The target is a glutaredoxin family protein from Bacillus. Its binding site centres on a helix and the loop that follows, flanked by a strand and a second loop.

The target sequence is: MLVVLYSDDNCFYCQKQKEWFDAQNVEFDERDISKEKNLKEVQQLGAIGVPFTVIYKEYETIKISGLNYKKLKKHLGLV

The binder is an antibody Fv, numbered sequentially along each chain, and it starts as: VH: EVQLVQSGAEVKKPGSSVKVSCKASGYTFTDYYMHWVRQAPGQGLEWIGYIYAGLDVTKYAQKFQGRVTLTSDKSTSTAYMELSSLRSEDTAVYYCARTLFSNYYDIVWGQGTTVTVSS VL: DIQMTQSPSSLSASVGDRVTITCRASEHEYMALSWYQQKPGKVPKLLIYNADKLKEGVPSRFSGSGSGTDFTLTISSLQPEDVATYYCQHANGEGITFGQGTRLEIK

Folding the sequences together gives this model.
């Protein structure tokens, strides 16, 4: 299971999302949208802003926009 | 100067379609998201969807899925909203508005297009 | 599906009053929360972005606050030109949601 977070250093809610992942002991790959490759990737995924989380599972891909702890807990198997 | 200029008012019969245009100038059309928002008389603002011309990506509010089509013409920097199967409750002012990815403070609105649906 | 509920739906206040309008999200799911002012026959005007950031050129009597699901727009001293309808707006990857609006009038 791969967790990818698209973020921006000037994004308050991106910082909150990272703090939440750390508090839950969730490892994630951070992709900074200041890099053009990452910006194009997240836009192609249909996002209109950050934070934007993608969870790659064996047979499914879950896209979660913004701070959505309910969906994150569900798809990460957390309580 | 950034401007969004919309097409003129329309009067339509129930069951027909309308296509509203929004011509952009003063910026690189493919770098911005174009949103469509409507407002019925005496009612609030209602988001319809967006088009991102840089990648030809569209997204529609669930309420409008199946009746709305958003397109653009990059050569003329023009966005279009087409709404089909019109009903009287579709009577509204329709706005285009542009935003950047993850940045909503630099928003620019078109002047609005009045669409009236009556028999 | 996030819904934004504003309170009150309308209010009347006197010049000089402190006015507070609230907006509640149905879920803790957002990327951006904005406040707009709209006068009759005009396009909406952005006042506040990212919950508490004042748009350039907007009078400092306007302020925003809140986090999680509860957000507030405050006018510290109501002026005659503040007669308008006010909307909160949430944006996320599912799109944009507006609150139903709050109509503000002068007594």
């Amino acid at each position: 299971m791969l967790v990818v977070l698209y973020s921006d250093d000037n994004c308050f809610y991106c910082q909150k999302q990272k703090e939440w992942f750390d508090a839950q002991n969730v490892e994630f790959d951070e992709r900074d949208i200041s890099k053009e490759k990452n910006l194009k990737e997240v836009q192609q995924l249909g996002a209109i802003g950050v934070p934007f989380t993608v969870i790659y599972k064996e047979y499914e891909t879950i896209k979660i926009s913004g701070l959505n702890y309910k969906k994150l807990k569900k798809h990460l198997g957390l309580v | 100067e950034v401007q969004l200029v919309q097409s003129g008012a329309e009067v339509k019969k129930p069951g027909s379609s309308v296509k509203v245009s929004c011509k952009a100038s003063g910026y690189t059309f493919t770098d911005y998201y174009m949103h469509w928002v409507r407002q019925a008389p005496g009612q609030g603002l209602e988001w319809i969807g967006y088009i991102y011309a840089g990648l030809d990506v569209t997204k529609y509010a669930q309420k409008f899925q199946g009746r709305v089509t958003l397109t653009s013409d990059k050569s003329t920097s023009t966005a279009y909203m087409e709404l089909s199967s019109l009903r009287s409750e579709d009577t509204a002012v329709y706005y285009c508005a542009r935003t950047l990815f993850s940045n909503y403070y630099d928003i620019v609105w078109g002047q609005g297009t009045t669409v009236t649906v009556s028999s | 599906d996030i819904q934004m509920t504003q309170s009150p739906s309308s209010l009347s206040a006197s010049v000089g009053d402190r006015v507070t309008i609230t907006c509640r999200a149905s879920e803790h799911e957002y990327m951006a929360l904005s406040w707009y002012q709209q006068k009759p026959g005009k396009v909406p005007k952005l006042l506040i972005y990212n919950a508490d950031k004042l748009k350039e050129g907007v009078p400092s009597r306007f302020s925003g606050s809140g986090s999680g699901t509860d957000f507030t727009l405050t006018i510290s001293s109501l002026q005659p030109e503040d007669v308008a309808t006010y909307y909160c707006q949430h944006a996320n990857g599912e799109g944009i949601t507006f609150g139903q609006g709050t109509r503000l009038e002068i007594k």

Every structure and every effect on binding here comes from computation, not experiment. Each mutant is compared with the parent sequence, meaning the best design up to that point.

At the start, the heavy-chain loops cover the target helix around Gln43 and the loop from Gly46 to Val50. The light-chain loops meet that same loop and extend to target Ser65 through Tyr69, as well as Tyr13.

Does mutating heavy-chain Tyr50 to Asp cost us anything in binding? Yes, predicted binding weakens. In CDR-H2, the tyrosine rests against target Ile48 and hydrogen-bonds to the backbone of Gly46. The mutant cannot be placed reliably on the target. A likely reason is that a short, charged side chain is a poor substitute for a ring beside a hydrophobic isoleucine. Tyr50 stays.

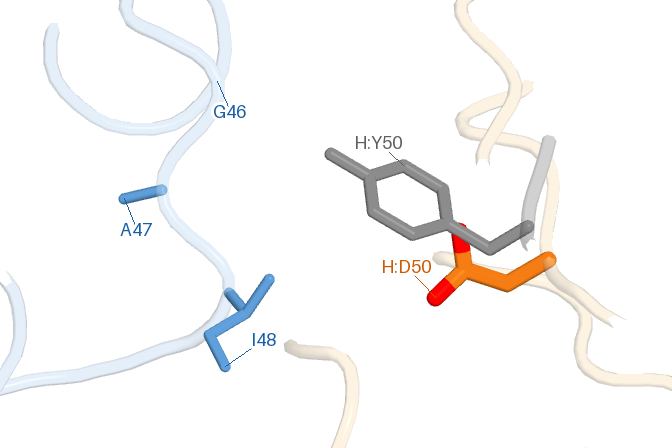
Heavy-chain Tyr50 to Asp, with the old side chain gray, the new one orange, and target Gly46, Ala47 and Ile48 blue. Throughout, dashed lines are the polar contacts of just the one model drawn; the text follows the consensus of the predictions, so the two can differ.

Would you expect heavy-chain Tyr104 to Phe to help the binder engage the target? No, modelled engagement seems unaffected. This CDR-H3 tyrosine only grazes target Ile48, so removing its hydroxyl probably sacrifices little, although the mutant's bound arrangement is uncertain. The parent sequence is kept.

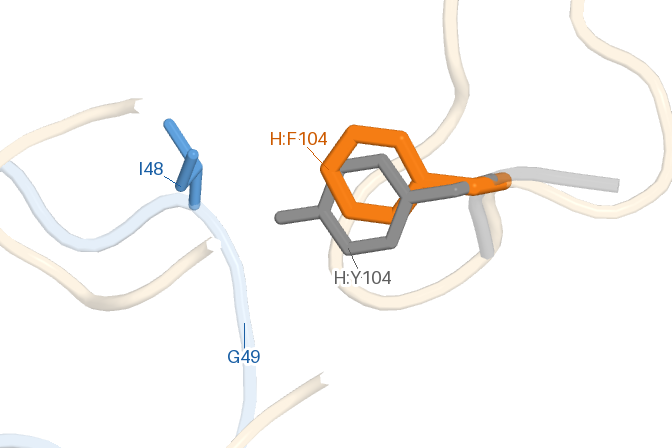
Heavy-chain Tyr104 to Phe, beside target Ile48 and Gly49.

Does light-chain Glu29 to Ile enhance binding? No, it is predicted to reduce it. This CDR-L1 glutamate lies against target Asn68 and hydrogen-bonds to it, while its backbone pairs with that of target Leu67. The mutant has no dependable bound structure, but isoleucine's side chain cannot hydrogen-bond to an amide, which may explain the loss. Glu29 stays.

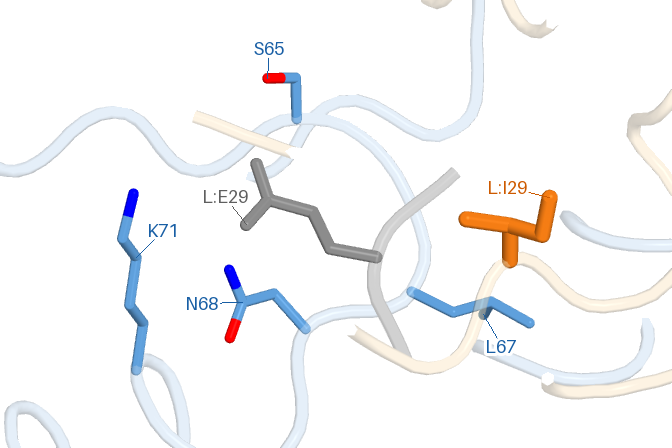
Light-chain Glu29 to Ile, overlaid on the parent's pose near target Ser65, Leu67, Asn68 and Lys71.

How would you characterise heavy-chain Tyr33 to Phe together with heavy-chain Phe101 to His? Computed binding is impaired. Tyr33, in CDR-H1, hydrogen-bonds to target Gln43 and the Ala47 backbone and leans on Ile48. Phe101, in CDR-H3, nestles among target Ile33, Leu39, Val42, Gln43 and the stretch from Ala47 to Val50. One mutation removes a hydroxyl and the other brings a polar ring to a largely hydrophobic patch. Either could be responsible, and the new contacts are uncertain. Neither is kept.

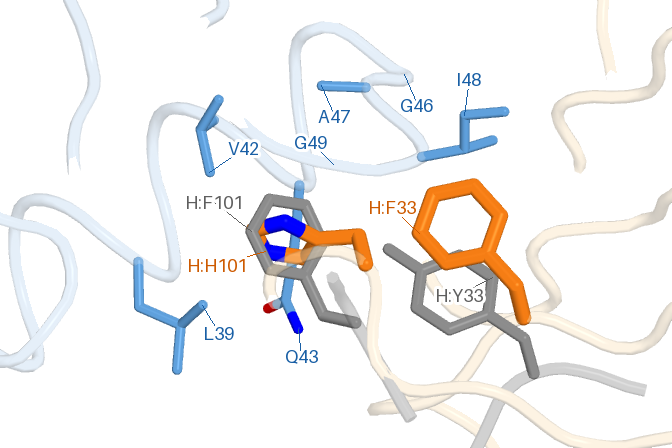
Heavy-chain Phe101 to His and Tyr33 to Phe, with target Leu39, Val42, Gln43 and Gly46 through Gly49.

Would heavy-chain Leu55 to Ser be preferred over the parent sequence? No, neither is predicted to bind better. The CDR-H2 leucine touches target Gln43, whereas serine makes no lasting contact. In this parent, that bit of packing appears dispensable, but with nothing gained, Leu55 remains.

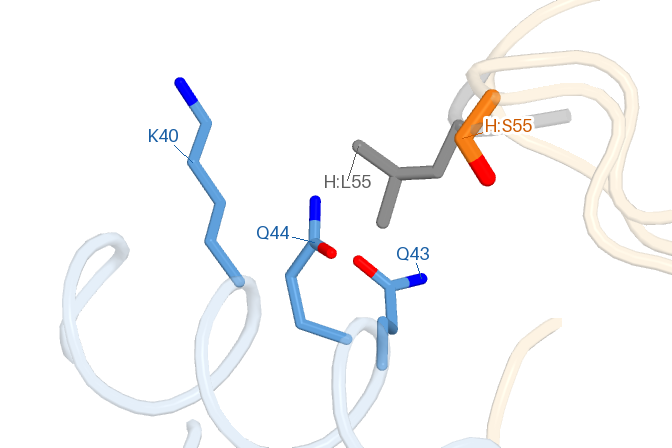
Heavy-chain Leu55 to Ser, facing target Lys40, Gln43 and Gln44.

Is heavy-chain Leu55 to Val plus heavy-chain Ser102 to Thr worth synthesizing for tighter binding? No, it is expected to bind worse. Leu55 meets target Gln43, while Ser102, in CDR-H3, sits against target Gly49 and hydrogen-bonds to the backbones of Ile48 and Val50. Both replacements branch at the beta carbon, which could crowd a close fit. The mutant gives no trustworthy pose, and the two effects cannot be separated. Both mutations are dropped.

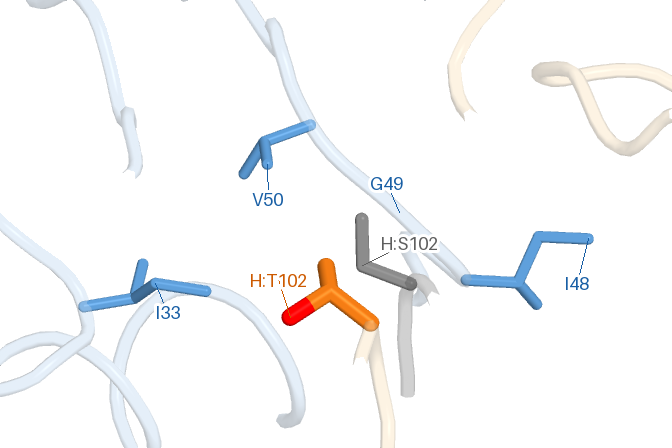
Heavy-chain Ser102 to Thr, with target Ile33, Ile48, Gly49 and Val50.

Does combining heavy-chain Tyr50 to Phe with light-chain Met31 to Ile cost any binding? No, predicted binding improves. Phe50 gives up the hydrogen bond to target Gly46 but stays against Ile48, suggesting that the ring matters more than the hydroxyl. In CDR-L1, Ile31 keeps methionine's contacts with target Gly49 and Val50 but loses those with Ser65 and Gly66.

Nearby, light-chain His28 now touches target Leu67 and hydrogen-bonds to its backbone, while light-chain Tyr30 loses its own backbone bond there. Neither mutation can be credited alone, and both enter the parent sequence.

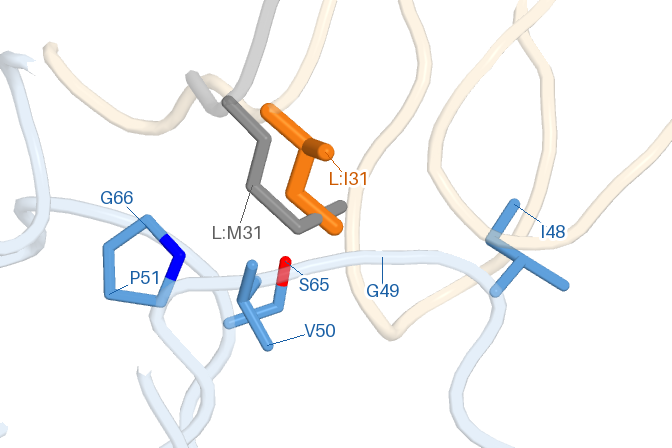
Light-chain Met31 to Ile, with target Ile48 through Pro51, Ser65 and Gly66.

Would you expect light-chain Gly95 to Val to help engagement? Yes, the prediction is that it helps. Like the glycine, this CDR-L3 valine only brushes target Ile48, so its own contacts do not explain the gain. Its light-chain neighbours do change: Asn92 settles against target Ser65, Gly93 forms a backbone hydrogen bond with target Ile48, and Glu94 meets target Phe52, although Ile31 loses contact with target Gly49. Replacing a flexible glycine may steady the loop in a useful shape. Val95 is carried forward.

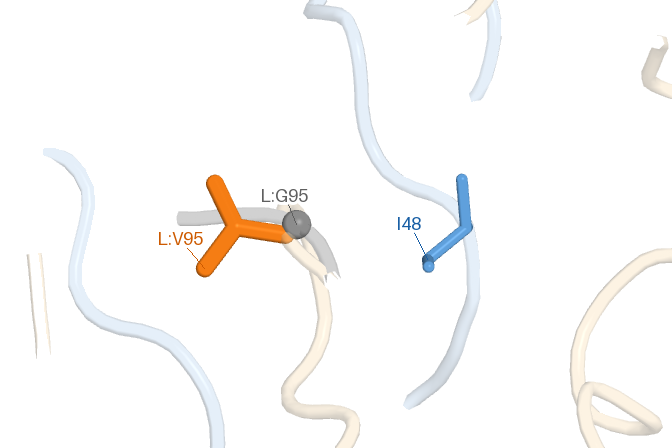
Light-chain Gly95 to Val, near target Ile48.

Does heavy-chain Tyr33 to Leu enhance binding? No, it sharply reduces computed binding. In the current parent, the tyrosine lies on target Ile48 and hydrogen-bonds to the Ala47 backbone. The mutant finds no convincing placement. Leucine is hydrophobic but lacks the flat ring, the reach and the hydroxyl, so hydrophobicity alone seems insufficient here. Tyr33 stays.

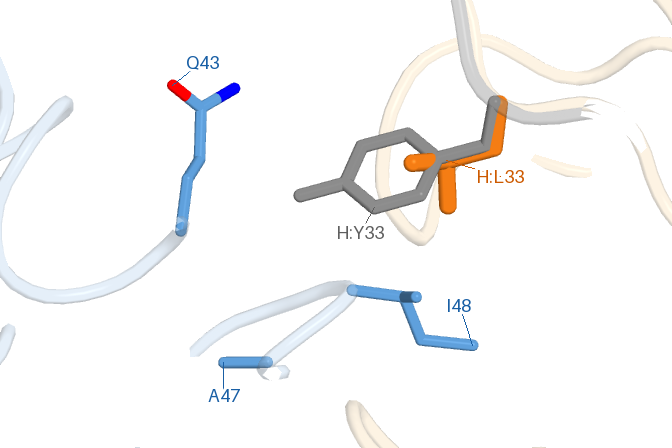
Heavy-chain Tyr33 to Leu, overlaid on the parent's pose with target Gln43, Ala47 and Ile48.

What is the binding outcome of heavy-chain Tyr33 to Trp with light-chain Glu29 to Asp? Predicted binding is severely impaired. Tryptophan is bulkier than tyrosine and may not reproduce its fit against target Ala47 and Ile48. Aspartate keeps glutamate's charge but, being one carbon shorter, may fall short of target Asn68. With two mutations and no reliable structure, blame cannot be assigned. The parent sequence stands.

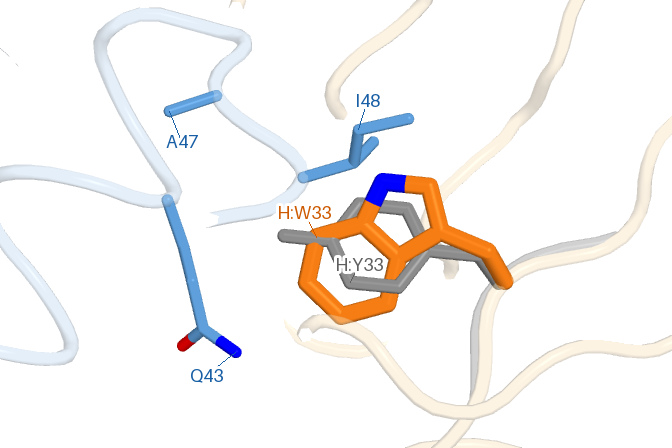
Heavy-chain Tyr33 to Trp, superimposed on the parent's pose beside target Gln43, Ala47 and Ile48.

Would heavy-chain Leu55 to Thr be preferred over the parent sequence? No, the parent is predicted to bind far better. Leucine now lies across target Lys40, Gln43 and Gln44, while threonine only skims Gln44. Serine is tolerated in the starting design, where leucine meets Gln43 alone. The position may have grown in importance as its contact with the helix broadened, though threonine's branched shape could also matter. Leu55 is retained.

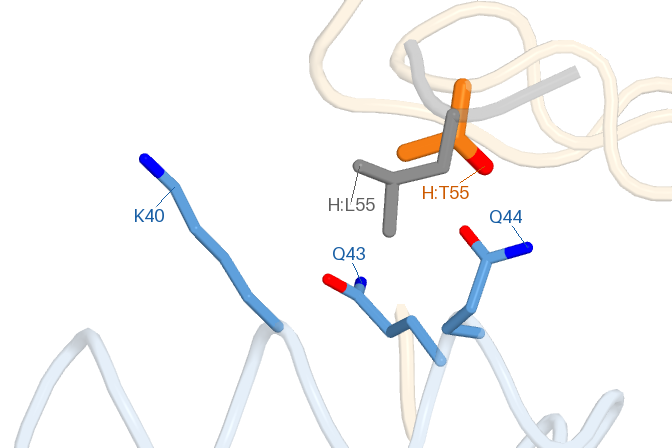
Heavy-chain Leu55 to Thr, facing target Lys40, Gln43 and Gln44.

Is heavy-chain Ser102 to Asn worth synthesizing if the goal is tighter binding? Yes, likely so, since modelled binding improves. Asparagine keeps serine's whole pattern: a backbone-to-backbone hydrogen bond with target Ile48, contact with Gly49 and a hydrogen bond to the Val50 backbone. The contacts therefore do not explain the gain, though the longer amide might meet the exposed backbone with better geometry. Asn102 joins the parent sequence.

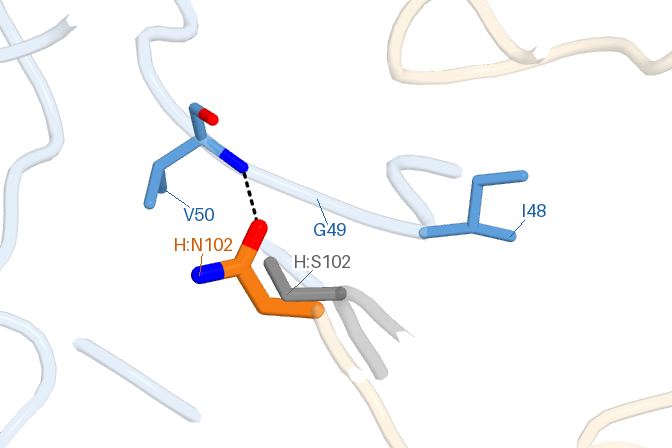
Heavy-chain Ser102 to Asn, alongside target Ile48, Gly49 and Val50.

Does heavy-chain Phe101 to Glu with light-chain Glu29 to Gly cost us anything? Yes, a great deal of predicted binding is lost. The first mutation puts a charge where the ring meets target Ile33, Leu39 and Val42. The second removes the side chain lying against target Asn68. Burying a carboxylate is generally costly, but the mutant's pose is unresolved and either change could contribute. Neither is adopted.

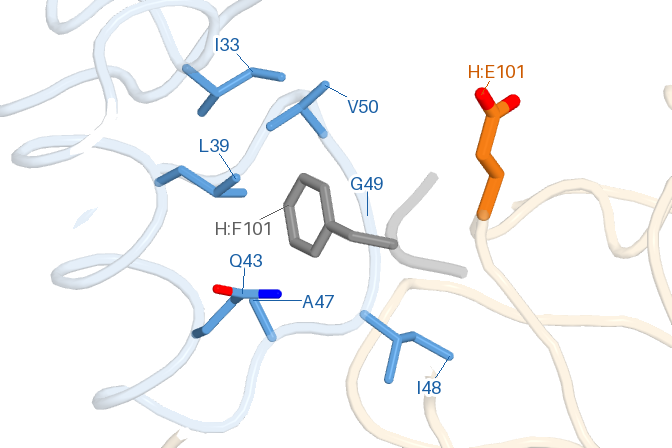
Heavy-chain Phe101 to Glu, overlaid on the parent's pose among target Ile33, Leu39, Gln43 and Ala47 through Val50.

Would you expect heavy-chain Lys59 to Arg to help? No, computed engagement is about the same. This CDR-H2 lysine sits near the like charge of target Lys63. Arginine, still positive, hydrogen-bonds to the target's Gly46 backbone. Elsewhere, light-chain Ile31 gains contact with target Pro51, and heavy-chain Leu55 loses contact with target Lys40. These changes may cancel, and Lys59 stays.

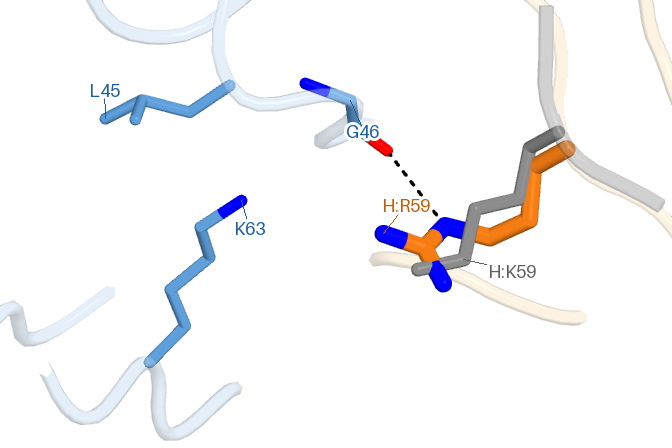
Heavy-chain Lys59 to Arg, with target Leu45, Gly46 and Lys63.

Does heavy-chain Phe101 to Ala with light-chain Val95 to Tyr enhance binding? No, predicted binding falls steeply. Alanine is probably too small to cover the patch that phenylalanine occupies between the target's helix and loop. Tyrosine adds bulk where valine only grazes target Ile48, and might disturb CDR-L3. No credible complex emerges, and the effects are not isolated. Both mutations are discarded.

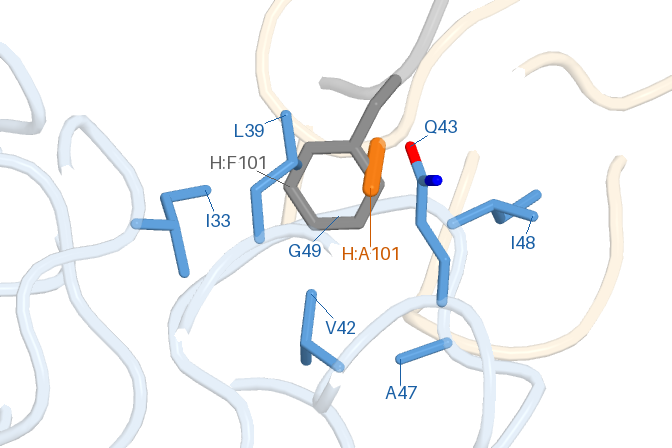
Heavy-chain Phe101 to Ala, among target Ile33, Leu39, Val42, Gln43 and Ala47 through Gly49.

How would you characterise heavy-chain Asn102 to Ile? Modelled binding is greatly impaired. Asparagine lies along target Ile48, Gly49 and Val50, hydrogen-bonding to the backbone, whereas isoleucine's placement is uncertain. A nonpolar, beta-branched side chain probably suits this close, polar contact poorly. That reading fits serine and asparagine, and is consistent with the double mutant containing threonine. Asn102 stays.

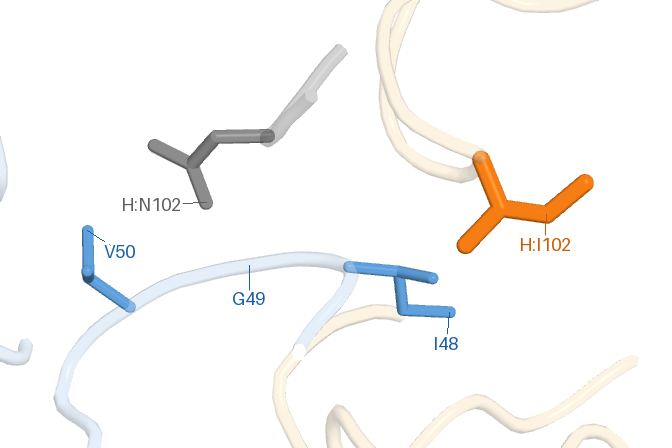
Heavy-chain Asn102 to Ile, superimposed on the parent's pose with target Ile48, Gly49 and Val50.

Would light-chain Gly93 to Trp be preferred over the parent sequence? No, the parent is expected to bind better. This CDR-L3 glycine makes backbone hydrogen bonds with target Ile48 and Gly49. Tryptophan keeps the first, trades the second for a bond to the Val50 backbone, and presses against all three residues. However, light-chain Glu94 loses its hydrogen bond to target Ser65. The extra packing apparently fails to repay the disturbance to the loop, and Gly93 remains.

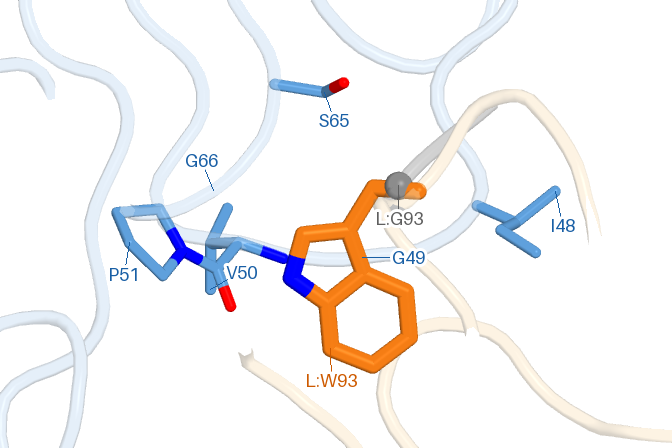
Light-chain Gly93 to Trp, with target Ile48 through Pro51, Ser65 and Gly66.

Is light-chain Asn92 to Ile worth synthesizing for tighter binding? No, it is predicted to bind worse. This CDR-L3 asparagine rests against target Ser65 and hydrogen-bonds to it through its own backbone. Isoleucine makes only glancing contact with target Ile48 and Ser65, and light-chain Glu94 also loses its bond to Ser65. The branched side chain may shift the loop away from the strand. Asn92 is kept.

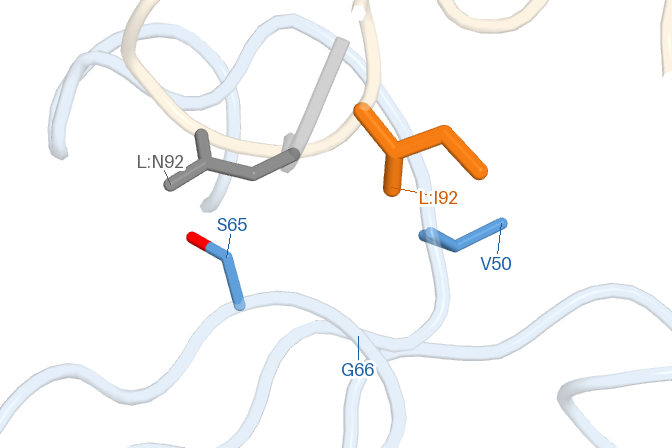
Light-chain Asn92 to Ile, near target Val50, Ser65 and Gly66.

The best design overall carries heavy-chain Tyr50 to Phe and Ser102 to Asn, with light-chain Met31 to Ile and Gly95 to Val. It is predicted to bind far better than the starting design, and its interface is modelled with confidence.

Its sequence is: VH: EVQLVQSGAEVKKPGSSVKVSCKASGYTFTDYYMHWVRQAPGQGLEWIGFIYAGLDVTKYAQKFQGRVTLTSDKSTSTAYMELSSLRSEDTAVYYCARTLFNNYYDIVWGQGTTVTVSS VL: DIQMTQSPSSLSASVGDRVTITCRASEHEYIALSWYQQKPGKVPKLLIYNADKLKEGVPSRFSGSGSGTDFTLTISSLQPEDVATYYCQHANGEVITFGQGTRLEIK

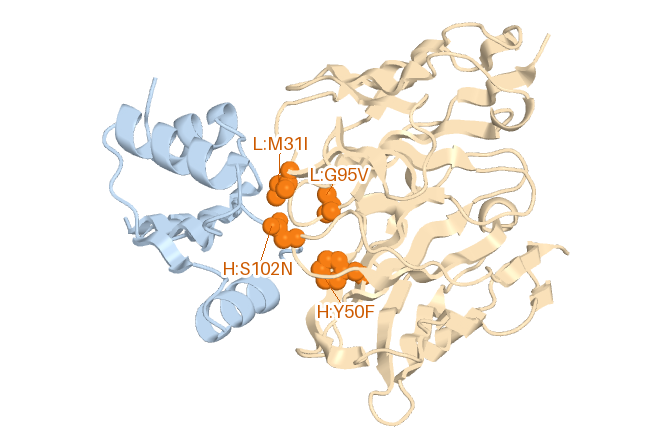
The whole final complex, with the target pale blue, the binder pale orange and the side chains that differ from the start as orange spheres.

The predictions favor a binder that surrounds the target's Ile48 to Val50 loop with hydrophobic side chains while hydrogen-bonding to its backbone. On the heavy-chain side, that means Phe101 in the patch between helix and loop, Tyr33 offering both ring and hydroxyl, and an aromatic ring at position 50. Position 102 does best with a small polar side chain without beta branching, asparagine ahead of serine, and Leu55 covers the target helix.

On the light-chain side, they favor Glu29 against target Asn68 and a hydrophobic residue at position 31 against target Val50. In CDR-L3, Asn92, Gly93 and Val95 appear to support a shape that bonds to the target's loop and Ser65, and lets light-chain Glu94 form a salt bridge with target Lys63. They disfavor charged or small replacements for the interface rings, beta branching at heavy-chain positions 55 and 102, and added bulk in CDR-L3 that costs existing hydrogen bonds. The case for heavy-chain Phe101 and light-chain Ile31 is less direct, resting on contacts and paired mutations alone.